# Refining a minibinder against a Planctomycetia protein

We start with an 84-residue minibinder that lays its first helix across a largely helical target, with its opening loop and second helix adding contacts on either side. The target is an unnamed protein from Planctomycetia, or possibly one domain of it. Every structure and binding outcome here is computed, not measured.

Target sequence: MNTWLTDIMRKANERPFPEADVARMTAYYARLPARLKLGEELERAEAGLARRLHEELTRRHPDRQTYSRPLAQDLVESLRHVNLSVLADDPRLLRYRWTEHLARVLPELGVDPLEVRDAYLVLRELIEGRLTGSSWEVFRPAFDEMTDALTAVPSPTA

Starting binder: MRRSIASFDSREDIRRVKREILLFLLAVALYASALPDDEAEEYLRRLANIIAESGIPPELSKEGDRALEALETGDFEGIRELLR

Here is the predicted structure of the unmutated complex.
Amino acid sequence: MNTWLTDIMRKANERPFPEADVARMTAYYARLPARLKLGEELERAEAGLARRLHEELTRRHPDRQTYSRPLAQDLVESLRHVNLSVLADDPRLLRYRWTEHLARVLPELGVDPLEVRDAYLVLRELIEGRLTGSSWEVFRPAFDEMTDALTAVPSPTA
Amino acid sequence: MRRSIASFDSREDIRRVKREILLFLLAVALYASALPDDEAEEYLRRLANIIAESGIPPELSKEGDRALEALETGDFEGIRELLR
């Protein structure tokens, strides 16, 4: 996994920074405390989250047979990809590495789209309750873009 | 029984990005060493505050402590060593 941070770090050792790189570094630097704060809150929020997701999904949907520890672990991995994408300031990590992969694989495994939707709604509720308001506003746009993509019904062709 | 759909465990990737962020801040500090003294001093102070306040992860705390000390003392040779 390579990010633009890797490129900047390499340039710092081998040549003076170009002015365009300084501008990019400055923009990234301005938001870095908020990124790190969200990351710390998300890592703290993971504690016991897979178990809580399993419990809540079982409580809300007792007739469904697919709520298991592996599904809860996949939901936790979604949070890790949001964290990764925000930390690196690289939306490709959430969009292409995780969301597109998940959208392709879930139907192939026969996962019910309604089950996916319900699971991510529960995850959203639990995480909103575990983040500060400022971190929630940093988190929410990326998370909602991901879940909208995962739960979208493909348009039928004519 | 369903299995996890991903072989991913991104905790290691997150740790790697946090290490890259620390190294990025050190690289910015080396750039700042070429600025006029008053600009450089302000830049280094802000970098040290980010490391100290933002909670570099515990597994990086020794590296973080050394980075913070080097930034606070202006030890650019120490910073270069941390970037190697």

In the binder's opening loop, Phe8 sits among the target's Glu77, His81, Arg97 and Trp98. Along the first helix, Ile14, Val17 and Ile21 cover the target surface around Leu84 and Leu87, while the second helix rests against target Tyr29. Each variant is made from the best design so far.

1. We begin with proline in place of Ile5, glycine in place of Ser7 and phenylalanine in place of Arg46. Ile5 makes a backbone hydrogen bond to target Asp74 and touches Leu106 and Leu109, Ser7 has no steady partner, and Arg46 lies against target Tyr29. Predicted binding is essentially unchanged, so we keep the starting design. Pro5 touches target Asp74 and Leu109 but loses the hydrogen bond, as we might expect of a residue with no backbone NH. Phe46 meets target Thr26. Gains and losses may simply cancel.

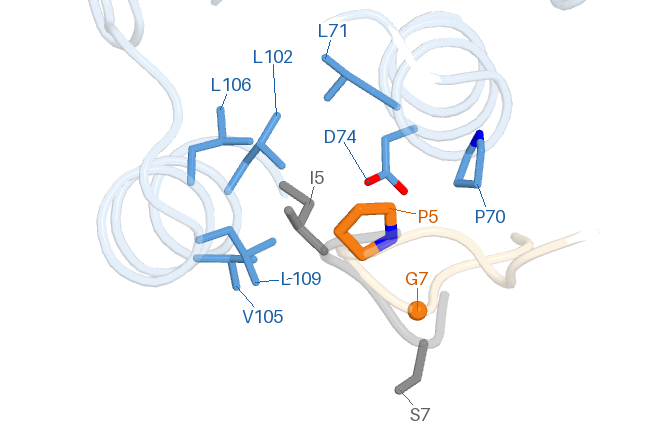
Proline in place of Ile5 and glycine in place of Ser7, with old side chains gray, new ones orange, and target residues including Asp74, Leu106 and Leu109 blue. The close-ups each come from a single predicted structure, whose polar contacts are dashed; only those that persist from model to model count as bonds in the text.

2. Next come tyrosine in place of Phe8, aspartate in place of Leu23 and, again, phenylalanine in place of Arg46. On the target, the old residues touch the pocket around Trp98, Met9 and Tyr29, respectively. With these in place, the binder is predicted to bind about the same, and none is kept. Tyr8 and Asp23 retain their predecessors' partners, and Phe46 again finds target Thr26. The pocket seems to accept either aromatic ring.

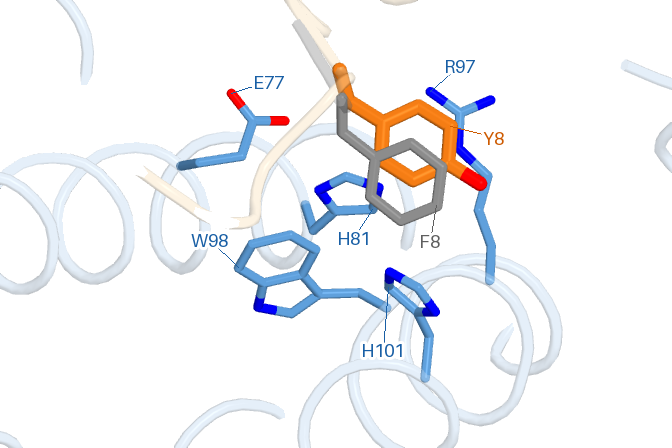
Tyrosine in place of Phe8, among target Glu77, His81, Arg97 and Trp98.

3. Now take tyrosine in place of Arg2, glutamate in place of Asp9 and phenylalanine in place of Lys18. Arg2 has no steady contact, while Asp9 and Lys18 form salt bridges with target Arg80 and Glu43. The modelled hold on the target is far looser. Tyr2 hydrogen-bonds to target Asp74 and Phe18 reaches target Leu36 and Leu87, but both salt bridges disappear, and Phe8 loses target Glu77 and Trp98. The new contacts probably cannot make up for those losses.

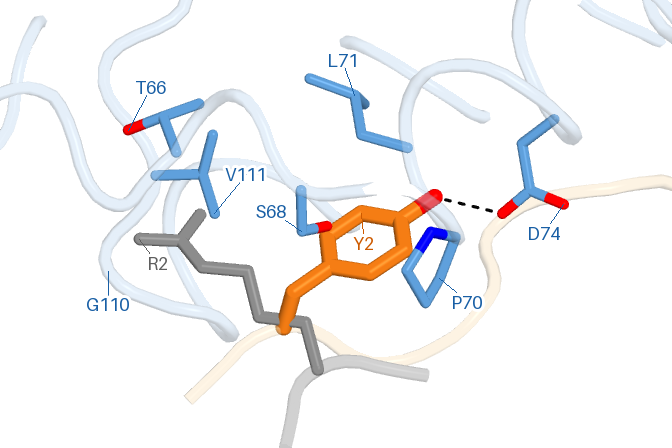
Tyrosine in place of Arg2, near target Pro70, Leu71 and Asp74.

4. This variant has leucine in place of Ile21, arginine in place of Leu25 and alanine in place of Ile50. All three originals touch target Leu32, and the latter two also touch Tyr29. For predicted binding, the combination is very harmful. The binder can no longer be placed reliably, so we have no new contacts to read. Putting a charge into this hydrophobic cluster while trimming its packing is a plausible cause, though no change is tested alone.

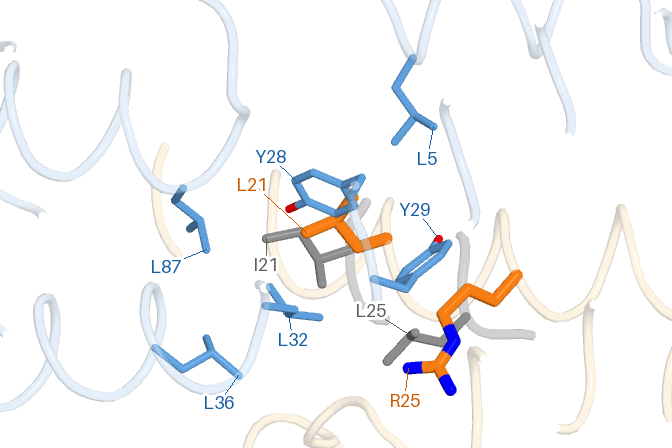
Leucine in place of Ile21 and arginine in place of Leu25, with target Tyr29, Leu32 and Leu87.

5. Here we have threonine in place of Ser10, tyrosine in place of Arg11 and alanine in place of Tyr31. Ser10 hydrogen-bonds to target Glu77, Arg11 sits against the like charge of target Arg80, and Tyr31 touches target Phe17 and Val22. Computed binding is weaker. Thr10 still bonds to target Glu77 and Tyr11 bonds to target Glu46, but Ala31 keeps only Val22, and the bridge from Asp9 to target Arg80 goes. Those losses may outweigh any relief from repulsion.

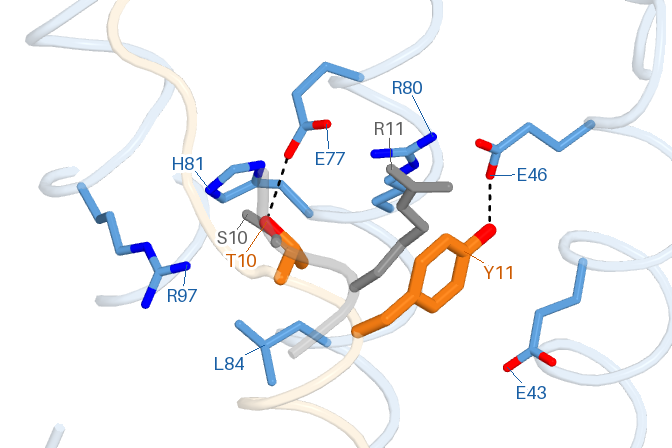
Threonine in place of Ser10 and tyrosine in place of Arg11, near target Glu46, Glu77 and Arg80.

6. Consider glycine in place of Ser7 on its own, at a loop position with no steady target contact. Carrying it, the binder is about level with the best design so far in predicted binding, so the starting design stays. Gly7 finds no partner either, which probably explains the indifference. Elsewhere, Tyr43 gains hydrogen bonds to target Thr26 and Tyr29, without evident benefit.

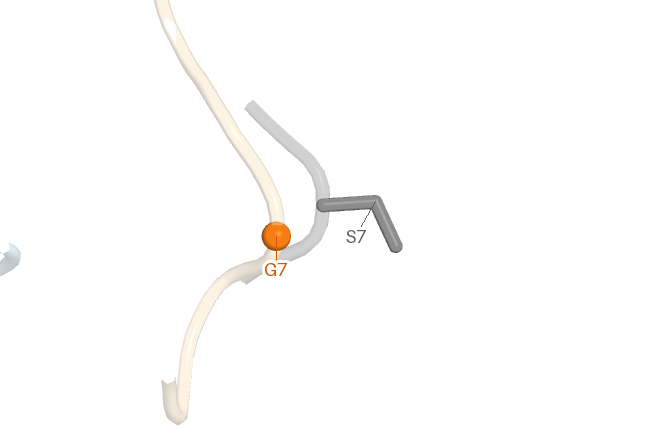
Glycine in place of Ser7, with no target residue close enough to draw.

7. In the loop after the second helix, we put proline in place of Gly55, which has no steady contact. Predicted binding improves, and this becomes the best design so far. Pro55 rests against target Glu40, and farther away Ser10 gains a hydrogen bond to target Arg97. Proline offers a small packing surface and restricts a backbone that glycine leaves flexible, and either effect could help.

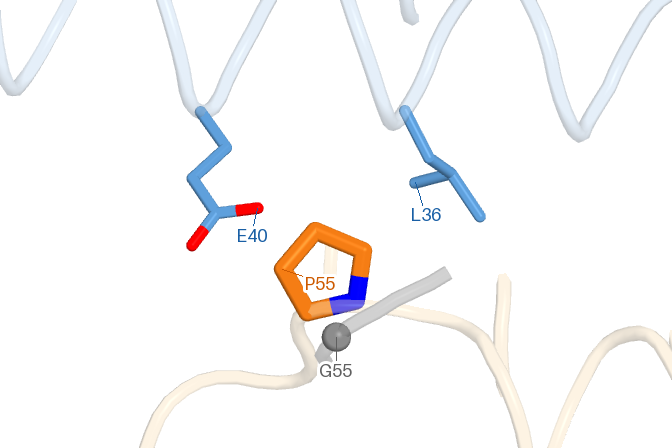
Proline in place of Gly55, beside target Leu36 and Glu40.

8. With Pro55 carried forward, we add serine in place of Val17, glutamate in place of Leu25 and histidine in place of Leu30. Val17 sits against target Leu84, Leu87 and Ala88, Leu25 against target Tyr29 and Leu32, and Leu30 has no steady partner. The binder is expected to bind far worse, and no dependable arrangement of the complex emerges. Polar side chains likely suit these greasy patches poorly. Both charges tried at position 25 accompany this result, though always alongside other changes.

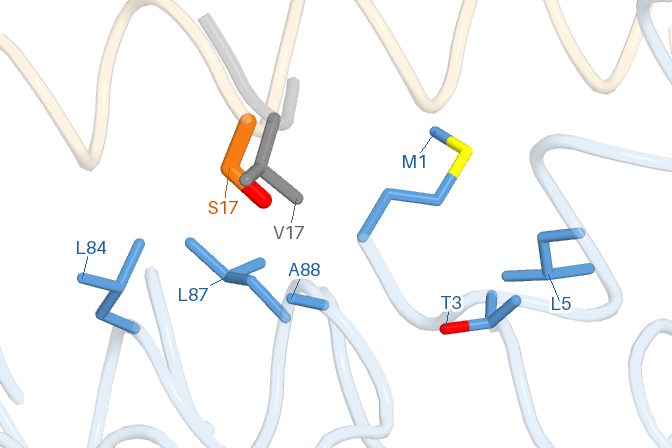
Serine in place of Val17, with target Leu84, Leu87 and Ala88.

9. Next is asparagine in place of Phe24, whose ring projects from the first helix toward target Trp4, Leu5, Ile8, Met25 and Tyr28. The modelled hold is tighter, and we carry the change forward. Asn24 hydrogen-bonds to the backbone of target Leu5 and touches Met9 and Met25. Nearby, Lys18 gains target Leu36 and Ile21 gains target Tyr28. The small amide may satisfy a backbone group in this otherwise hydrophobic site while letting the helix settle more snugly.

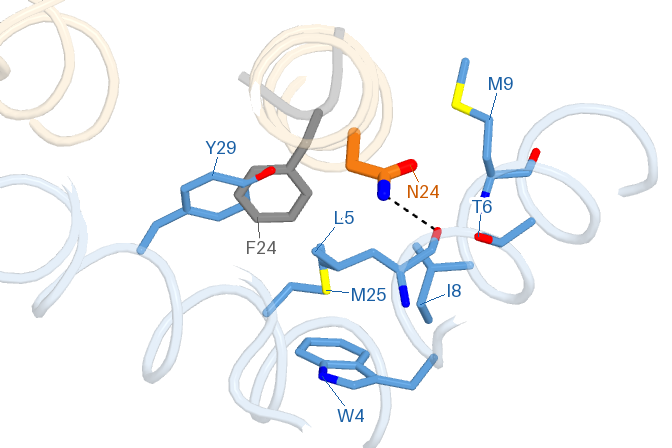
Asparagine in place of Phe24, among target Leu5, Ile8, Met9 and Met25.

10. Now we have glutamine in place of Arg11, tyrosine in place of Glu20 and methionine in place of Asn24. Arg11 lies against target Arg80, while Glu20 and Asn24 hydrogen-bond to target Thr6 and Leu5. The set is very harmful to predicted binding. The model cannot position the binder with confidence. Replacing two neighbouring hydrogen-bonding residues with bulkier ones may be responsible, but we cannot separate the three changes.

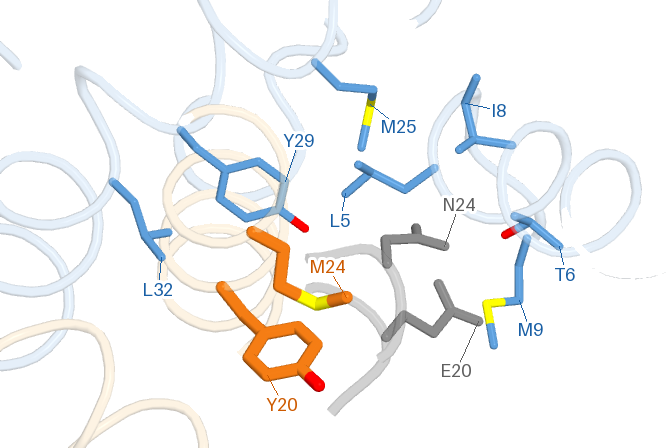
Methionine in place of Asn24 and tyrosine in place of Glu20, laid onto the earlier design's pose near target Leu5, Thr6 and Met9.

11. What about histidine alone in place of Asn24, the partner of target Leu5's backbone? Computed binding is much weaker. His24 touches target Leu5, Ile8, Met9 and Met25 and hydrogen-bonds to Tyr29, but the bond to Leu5 is gone, and Ile21 loses its own contacts with target Tyr29. Taken with phenylalanine, this suggests that a ring fits less well than the short amide, even when the ring is polar.

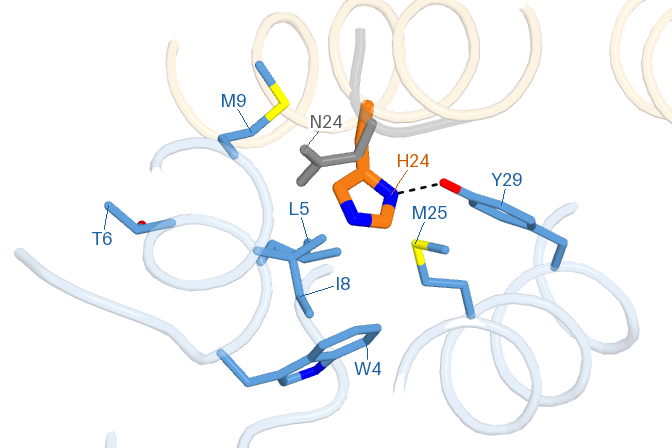
Histidine in place of Asn24, among target Leu5, Met9, Met25 and Tyr29.

12. We turn to glutamine in place of Pro55, which in the best design so far leans on target Leu36. Carrying it, the binder is greatly impaired in predicted binding. Gln55 only grazes target Glu40, and Lys18 loses target Leu36. Since both glycine and glutamine trail proline, its compact, rigid ring is probably what suits this loop.

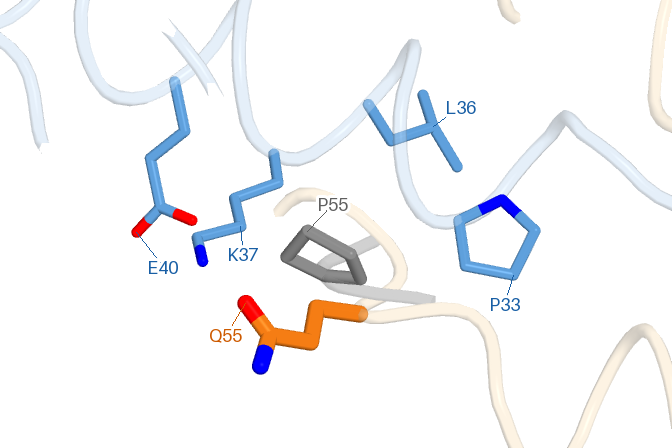
Glutamine in place of Pro55, near target Leu36, Lys37 and Glu40.

13. Back on the first helix, we put methionine in place of Ile14, which nestles against target Arg80, Asn83 and Leu84. Predicted binding is sharply reduced. Met14 keeps the latter two but loses Arg80, and Phe8 loses target Glu77 and His101. Hydrophobicity alone appears insufficient: isoleucine's branched shape may seat the helix and adjoining loop in a way that flexible methionine does not.

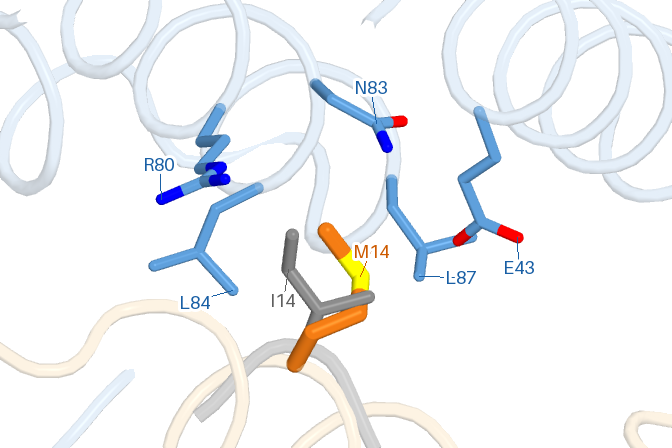
Methionine in place of Ile14, beside target Arg80, Asn83 and Leu84.

14. This variant has lysine in place of Arg16, alanine in place of Glu20 and phenylalanine in place of Leu83. Arg16 now has no steady contact, Glu20 hydrogen-bonds to target Thr6, and Leu83, on the binder's fourth helix, just brushes target Met9. The binder is expected to bind far worse. Lys16 stays unengaged and Phe83 settles against target Met9, which Ala20 scarcely reaches. The missing bond to target Thr6 is a likely contributor, although Glu20 is never changed alone.

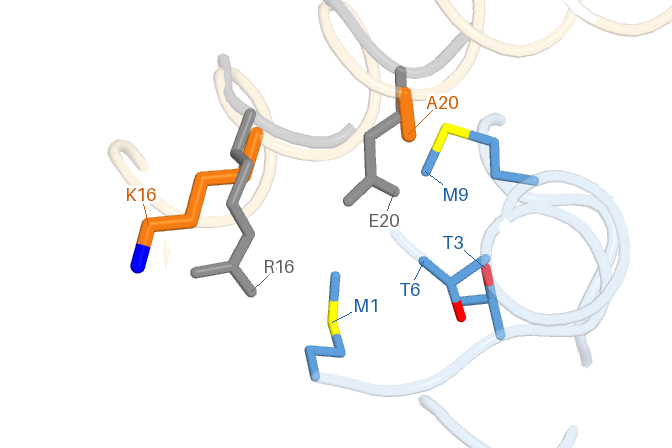
Alanine in place of Glu20 and lysine in place of Arg16, near target Met1, Thr6 and Met9.

15. Now take proline in place of Ser4, phenylalanine in place of Arg46 and valine in place of Ile50. At this stage Ser4 and Arg46 only skim target Pro70 and Thr26, while Ile50 touches target Tyr29, Leu32 and Pro33. The modelled hold is tighter, and all three are kept. Pro4 meets target Gln73, Phe46 spreads over target Thr26, Tyr29 and Ala30, and Val50 retains isoleucine's partners. Broader packing may explain the gain, but Phe46 also appears in two neutral variants, so the credit belongs to the combination.

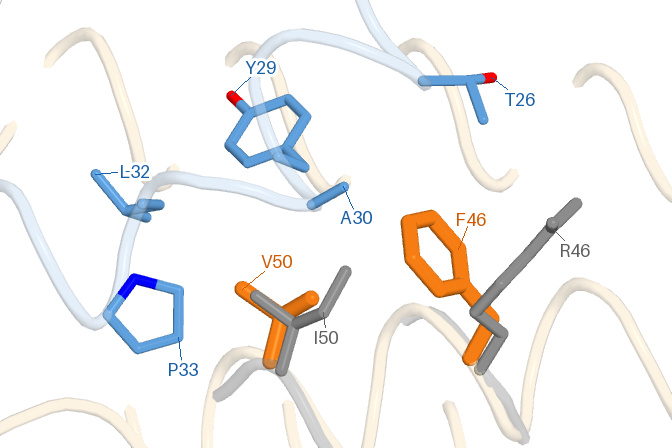
Valine in place of Ile50 and phenylalanine in place of Arg46, against target Thr26, Tyr29, Ala30 and Pro33.

That variant is the best overall. It carries Pro4, Asn24, Phe46, Val50 and Pro55, and is predicted to bind far better than the starting design.

Final binder: MRRPIASFDSREDIRRVKREILLNLLAVALYASALPDDEAEEYLRFLANVIAESPIPPELSKEGDRALEALETGDFEGIRELLR

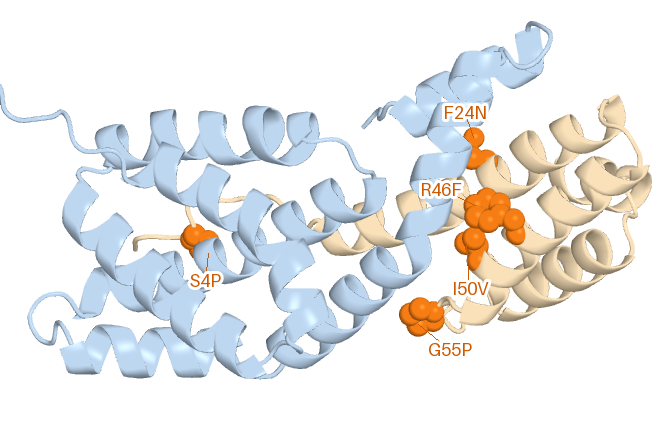
The whole final complex, with the target pale blue, the binder pale orange and side chains that differ from the start as orange spheres.

So what does this target want? The predictions favor a hydrophobic stripe of binder Ile14, Val17, Ile21 and Leu25, running from target Leu84 to Tyr29, and an aromatic ring at binder position 8 beside target Trp98. The clearest evidence, from single changes, is for isoleucine at 14, asparagine at 24 to reach the backbone of target Leu5, and proline at 55 beside target Leu36 and Glu40. Binder Pro4, Phe46 and Val50 are favored as a set.

Less directly, the predictions favor keeping binder Asp9, Lys18 and Glu20 paired with target Arg80, Glu43 and Thr6. They argue against charged or polar residues in the hydrophobic stripe, rings at position 24, and flexible replacements at positions 14 and 55.